An acidic protein surface poses an awkward chemical problem: its carboxylates are well solvated, and a binder that covers them must replace the water it strips away. Here the target is a DUF7127 family protein from Halorussus, possibly a single domain of it, and the site mixes acidic and hydrophobic residues, mostly on β-strands. The binder is an antibody Fv. All structures are models, so every effect on binding is a prediction and none is a measurement.

Target sequence: MSLKRVSEREDIFARHYQYDDEELLVADLGVADEDASVDVLDDVAIVVVDDEDEPRQLELELPDGGAEAFITNGVLTIGVRR

Starting antibody: VH: QVQLVQSGAEVKKPGASVKVSCKASGYTFANYRIHWVRQAPGQGLEYMGWISFNSGTTNYAQKFQGRVTMTRDTSISTVYMEVRRLRSDDTAVYYCATGRSILAVWGQGTLVTVSS VL: DIVMTQSPSSLSASVGDRVTITCRASQNIRSLLHWYQHEPGKAPKLLIYAASRLAGGVTSRFSGSGSGTDFTLTISTLQPEDFATYYCLQSYRSPYTFGGGTKVDIK

Backbone model:
Amino acid sequence: MSLKRVSEREDIFARHYQYDDEELLVADLGVADEDASVDVLDDVAIVVVDDEDEPRQLELELPDGGAEAFITNGVLTIGVRR
Amino acid sequence: QVQLVQSGAEVKKPGASVKVSCKASGYTFANYRIHWVRQAPGQGLEYMGWISFNSGTTNYAQKFQGRVTMTRDTSISTVYMEVRRLRSDDTAVYYCATGRSILAVWGQGTLVTVSS
Amino acid sequence: DIVMTQSPSSLSASVGDRVTITCRASQNIRSLLHWYQHEPGKAPKLLIYAASRLAGGVTSRFSGSGSGTDFTLTISTLQPEDFATYYCLQSYRSPYTFGGGTKVDIK
């Protein structure tokens, strides 16, 4: 699913920002850092949230360009530069 | 673009220690882990554990808990894996690999031979 | 630990054959199952990640499927360079664990 589509989900508190030279997704995953992961390979981000009540796995299609992803304080950040 | 280069082969006696290095190049350090996997002769791949490059947090498979120590030096983009109290069944090729949970890029391997 | 049971442990096949390798997890691992090709003397190579996604630079003769506990790697038309040992790896829960491997030999 696209980054914009993630921000439209009701089960994820997320915001999608689009700027002239970059695109940003910020999502509160609701778990500690060790209970979530993100891997960026090719044009995809694989996000796993290990929540006993609401386990989730997301496969996010990334736009062309360099992408970086990290999780800090349970907040996922995905940045894509044009 | 990421490359992992490991230190060279080692020959050790039982009871000694070995420390294998894994140097990363490229931009991968913010949230990536360095994983260690070994393969003994005639055996399959065996997962050993990981170190978070950013925080230094480690996670060891239980078989290796207490004998394996992973450390990192962020100033030279290098991770170290040490096995203590070596036994002959620790003879293996040791690989490092990078990723958070998907081991996408691998080092070339380091043969460690433990023999009397 | 999550046990990964890989089948078969070895097989013999001819160039051009369709090859199917299976991996079964002892518990639900969603789609956090990855396939590696390993030739002696080389580092393992990622083929398939997240059960079904083809890694960059990998020939489309390789495909993966499955979710939950049952996973399959398929080589549609075996080539001489595909004779190797194949491993599944789960990364759902630490410690990560490999399957026992499947050696694919030339017939």

Heavy- and light-chain residues carry the prefixes H: and L:, target residues carry none, and numbering is sequential along each chain. Each mutant is built on and compared with the template, the best design so far. The first template is the starting antibody, which cannot be placed reliably on the target.

H:I102->H, in CDR-H3, is likely to be detrimental to binding relative to the template. A branched hydrocarbon gives way to a polar ring, but neither version has a dependable binding mode, so contacts cannot explain the difference. The isoleucine stays.

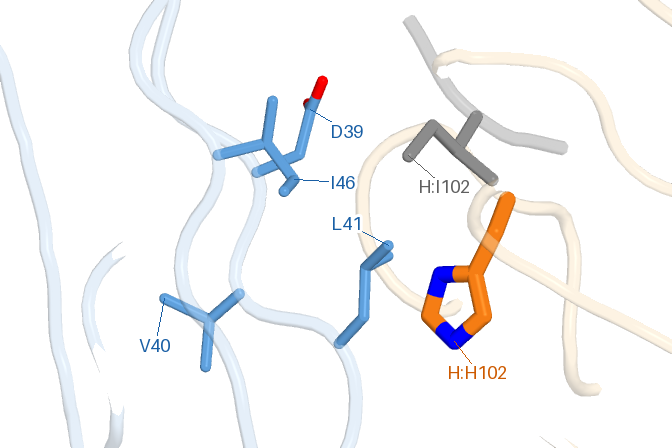
H:I102->H near D39, V40, L41 and I46, with the old side chain in gray, the new one in orange and target residues in blue. Each close-up shows one of several predicted models, with close polar atoms joined by dashes; the text goes by what most predictions agree on, which may be fewer bonds.

Here H:S101->R, also in CDR-H3, is examined. Predicted binding is greatly enhanced by it, and a well-defined complex appears. The arginine's backbone hydrogen-bonds to D39, while its side chain lies against V48 and forms a salt bridge with D50. A side chain longer than serine can plausibly reach this hydrophobic surface and help seat the loop, although the separate worth of length and charge is unresolved. This mutant becomes the template.

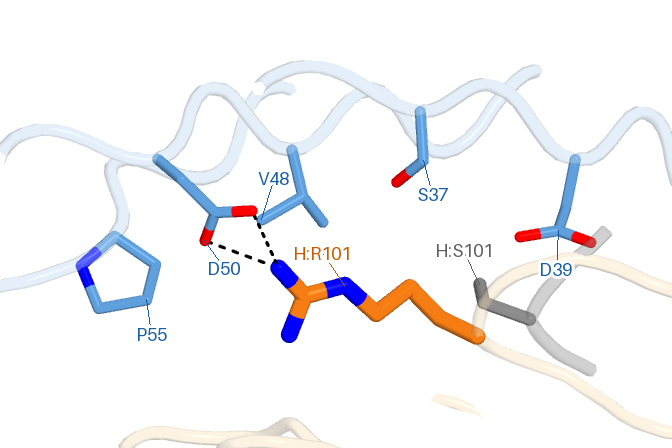
H:S101->R with S37, D39, V48, D50 and P55.

Under H:R100->N, modeled binding is better. The arginine rests against S37 and hydrogen-bonds to D39 through its backbone. Asparagine keeps that bond and adds one to the backbone of V38. In CDR-H1, H:N31 now meets F70, and H:Y32 touches D39 and hydrogen-bonds to the backbone of V40. A short amide seems to fit the strand's exposed backbone more closely than arginine does, even on an acidic target. The mutation is carried forward.

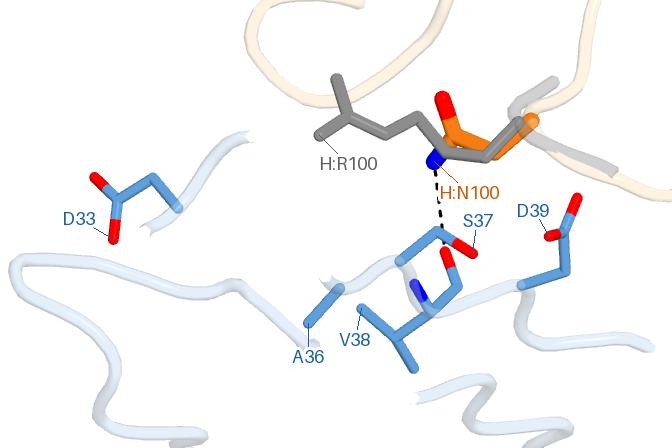
H:R100->N with A36, S37, V38 and D39.

L:G56->Q, in CDR-L2, is likely to be neutral for binding. Glycine hydrogen-bonds through its backbone to the loop residue D42, whereas glutamine only grazes it. That bond apparently counts for little, and the template is unchanged.

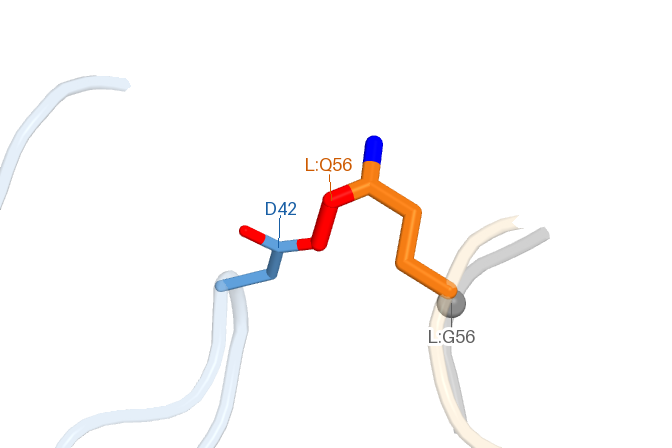
L:G56->Q beside D42.

With L:L32->Y, in CDR-L1, computed binding is sharply diminished. Leucine sits against V48 and Q57, but tyrosine keeps only V48, and the antibody shifts on the target. H:Y32 loses its contact with D39, and both L:Y49 and L:R53 leave V44. The long, rigid ring probably cannot fit without displacing the rest of the interface, so leucine remains.

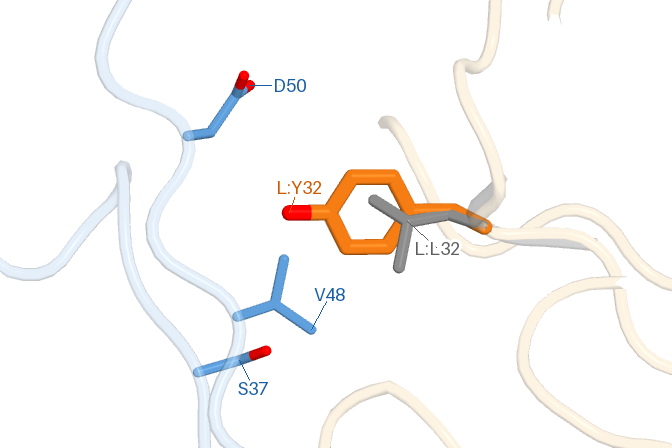
L:L32->Y with S37, V48 and D50, the old binder laid onto the new pose.

Under L:S52->T, predicted binding is essentially unaffected. Neither side chain at this CDR-L2 position makes lasting contact with the target, so the extra methyl group has little to act on. Serine is retained.

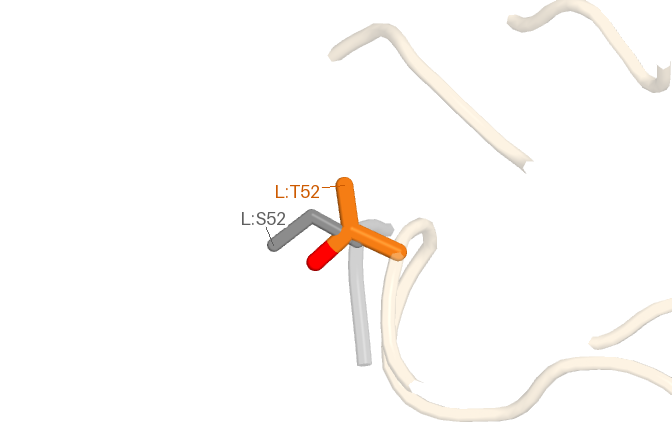
L:S52->T, with no target residue close enough to be drawn.

L:L32->Q + L:A50->W + L:Y92->I is expected to be neutral relative to the template. Glutamine gives up V48 but stays against Q57 and hydrogen-bonds to it. In CDR-L2, alanine only skims the surface, while tryptophan covers I46, V48, Q57 and E59. In CDR-L3, isoleucine loses the tyrosine's contact with P55. H:I102 also loses its backbone bond to D39, and L:R53 no longer rests on E59. Gains and losses may cancel, but the mutations cannot be judged separately, and none is kept.

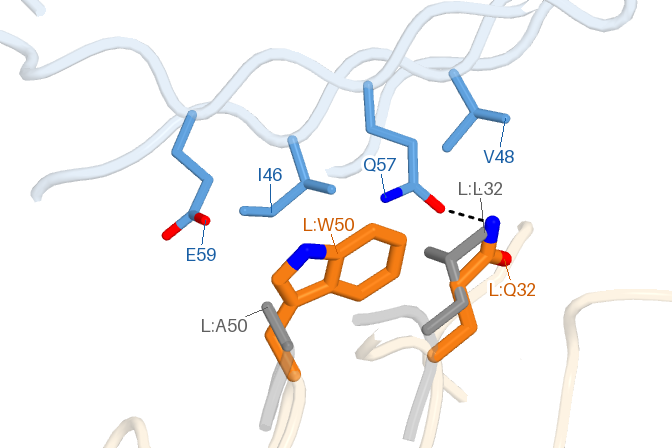
L:A50->W and L:L32->Q with I46, V48, Q57 and E59.

Here H:G99->T, in CDR-H3, is examined. Modeled binding is about the same. Both residues merely brush D39, and the differences appear in CDR-H1: H:N31 trades F70 for a hydrogen bond to the backbone of I71, and H:Y32 loses its contacts with D39 and V40. That loop can seemingly rearrange at little net cost. Glycine stays.

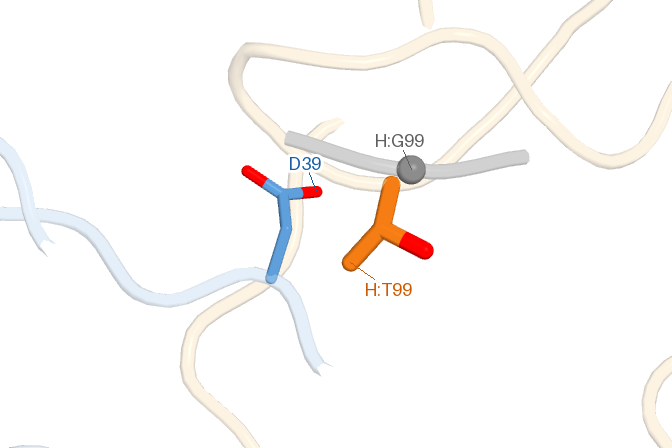
H:G99->T beside D39.

Under H:R101->Q, computed binding is little changed. Glutamine preserves the backbone bond to D39 and the contact with V48, and exchanges the D50 salt bridge for a hydrogen bond to S37. This suggests that positive charge is not essential here, and that arginine's advantage over serine lies more in reaching V48 while offering a polar tip. The template keeps arginine.

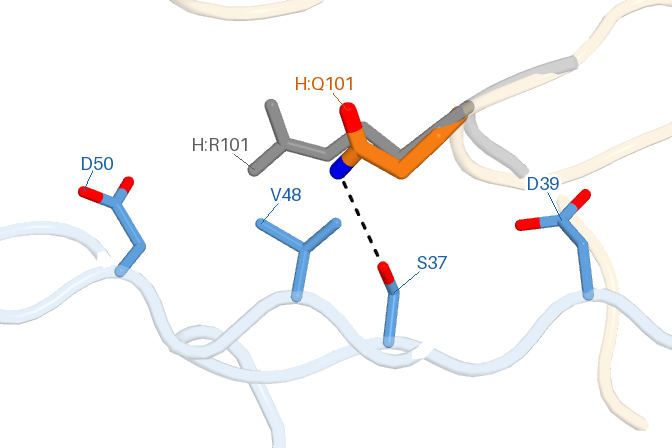
H:R101->Q with S37, D39, V48 and D50.

H:N100->K + L:S31->L + L:Y49->M is likely to be highly detrimental to binding, and the complex no longer has a reliable arrangement. In the template, H:N100 hydrogen-bonds to V38 and D39, L:S31 in CDR-L1 grazes Q57, and the framework residue L:Y49 lies across L41, V44 and I46. Losing the short amide or the aromatic ring could each matter, but the blame cannot be assigned. All three mutations are dropped.

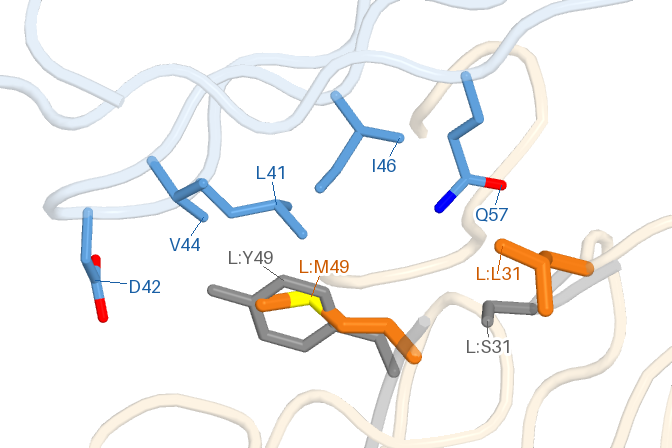
L:Y49->M and L:S31->L with L41, D42, V44, I46 and Q57.

When L:Y49->D is examined alone, predicted binding is diminished. The ring's coverage of L41, V44 and I46 shrinks to a faint touch on L41. L:R53 gains a salt bridge with D43 but no longer lies against E59, and H:Y32 loses D39. Aspartate is probably too short and too polar for this hydrophobic patch, and it brings negative charge to an acidic neighborhood. Tyrosine stays.

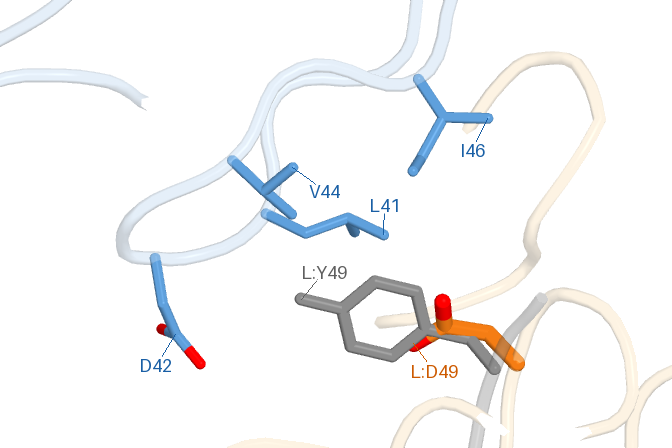
L:Y49->D with L41, D42, V44 and I46.

Under L:G56->N, binding is expected to be unaffected. Asparagine rests against D42 in place of glycine's backbone hydrogen bond. As with glutamine, an uncharged amide seems tolerated without offering an advantage, and it is not adopted.

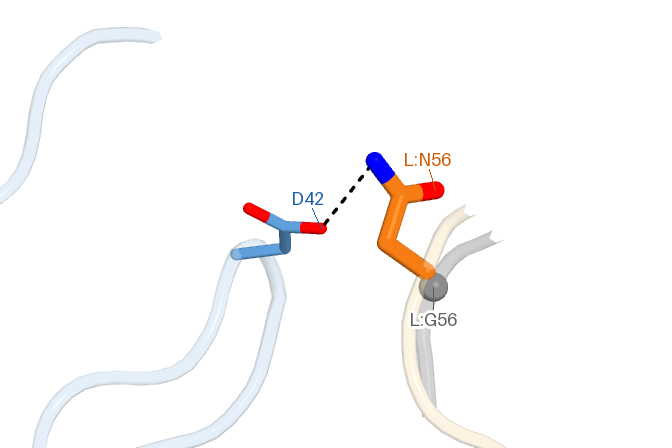
L:G56->N beside D42.

H:N31->H + H:I102->A + L:R53->V is likely to be strongly detrimental relative to the template. Histidine keeps the contact with F70. Isoleucine lies against D39, L41 and I46 and makes a backbone bond to D39, whereas alanine scarcely reaches D39. In CDR-L2, arginine lies along V44 and E59 and forms a salt bridge with the latter, but valine only skims I46 and E59. L:Y49 leaves V44 to touch and hydrogen-bond with D39. The two shortened side chains are plausible causes, though neither is isolated, and the set is discarded.

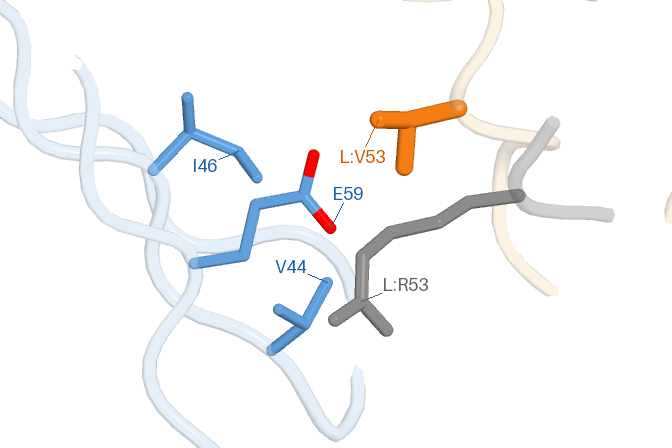
L:R53->V with V44, I46 and E59.

Here L:Y49->F is examined. Computed binding is about the same, and phenylalanine covers L41, V44 and I46 just as tyrosine does. Taken with the aspartate mutant, this implies that the ring does the work and the hydroxyl is dispensable. The template keeps tyrosine.

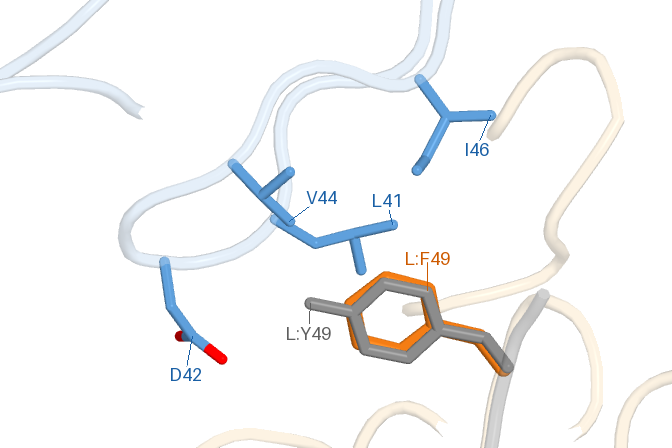
L:Y49->F with L41, D42, V44 and I46.

Under H:F53->P + H:T57->R + L:S94->D, predicted binding is better. None of the original residues, the first two in CDR-H2 and the third in CDR-L3, holds a persistent target contact, and among their replacements only arginine brushes E34. Elsewhere, H:T28 and H:N31 gain hydrogen bonds to E68, and L:R30 gains one to the backbone of P55, while H:N31 leaves F70 and H:R101 loses its D50 salt bridge. The benefit may be indirect, since the mutated residues' own contacts do little to explain it. All three enter the template, with no one of them credited.

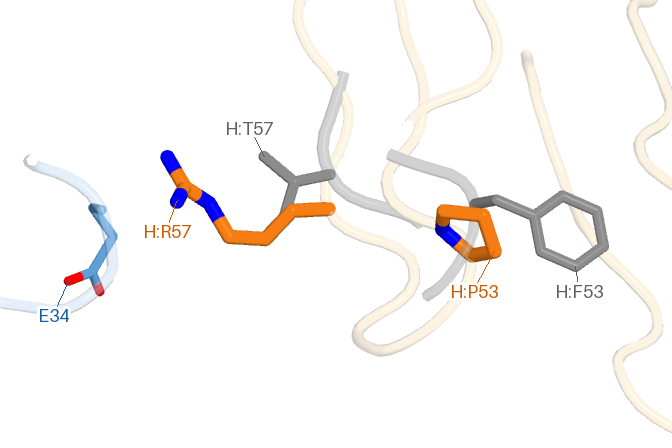
H:T57->R and H:F53->P with E34.

H:I102->Q + L:G56->D + L:R93->S is likely to be very detrimental to binding. Glutamine still touches D39 and L41 but loses I46 and the backbone bond to D39. Aspartate replaces glycine's hydrogen bond with a negative charge pressed against D42. In CDR-L3, serine gives up arginine's contact with D53 and its hydrogen bond to that residue's backbone. H:R101 gains a bond to S37, which evidently does not compensate. Lost hydrophobic contact, charge repulsion and a released loop could all contribute, and the template stands.

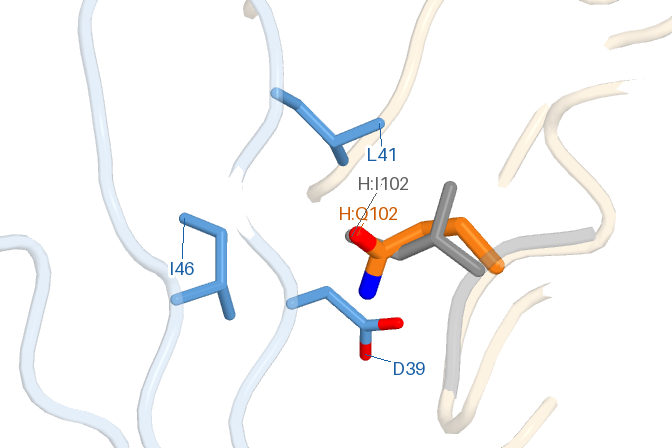
H:I102->Q with D39, L41 and I46.

The best design overall carries H:F53->P + H:T57->R + H:R100->N + H:S101->R + L:S94->D. It has a confidently modeled interface and is predicted to bind far better than the starting antibody.

Final antibody: VH: QVQLVQSGAEVKKPGASVKVSCKASGYTFANYRIHWVRQAPGQGLEYMGWISPNSGRTNYAQKFQGRVTMTRDTSISTVYMEVRRLRSDDTAVYYCATGNRILAVWGQGTLVTVSS VL: DIVMTQSPSSLSASVGDRVTITCRASQNIRSLLHWYQHEPGKAPKLLIYAASRLAGGVTSRFSGSGSGTDFTLTISTLQPEDFATYYCLQSYRDPYTFGGGTKVDIK

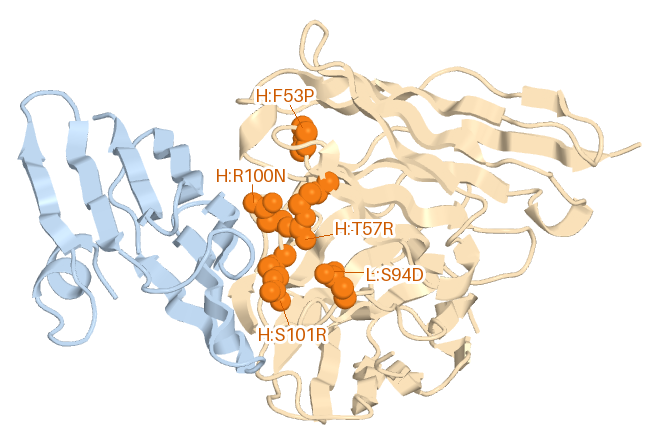
The final complex, with the target in pale blue, the binder in pale orange and side chains that differ from the start as orange spheres.

For this target, the predictions favor a CDR-H3 that runs along the strand at V38 and D39, with H:N100, H:R101 and H:I102 each hydrogen-bonding to D39 through the backbone. Position H:100 prefers a short amide to arginine, and H:101 suits a long side chain with a polar tip, arginine or glutamine, that reaches V48. The hydrophobic patch of L41, V44 and I46 calls for an aromatic ring at L:49 and probably isoleucine at H:102, where every replacement tried appears in a poorer mutant, though only histidine is tested alone. Leucine at L:32 fits against V48 and Q57.

Around this core, the final model pairs L:R53 with E59 and E61, L:R30 with E54, L:R93 with D53, and H:T28 and H:N31 with E68, although none of these contacts is tested in isolation. The predictions leave room for modest variation at H:99, L:52 and L:56. They disfavor tyrosine at L:32 and aspartate at L:49 and, less certainly, a negative charge beside D42 or shorter side chains at H:102, L:53 and L:93. Despite the target's acidity, they favor close fit to its backbone and hydrophobic patches over positive charge alone.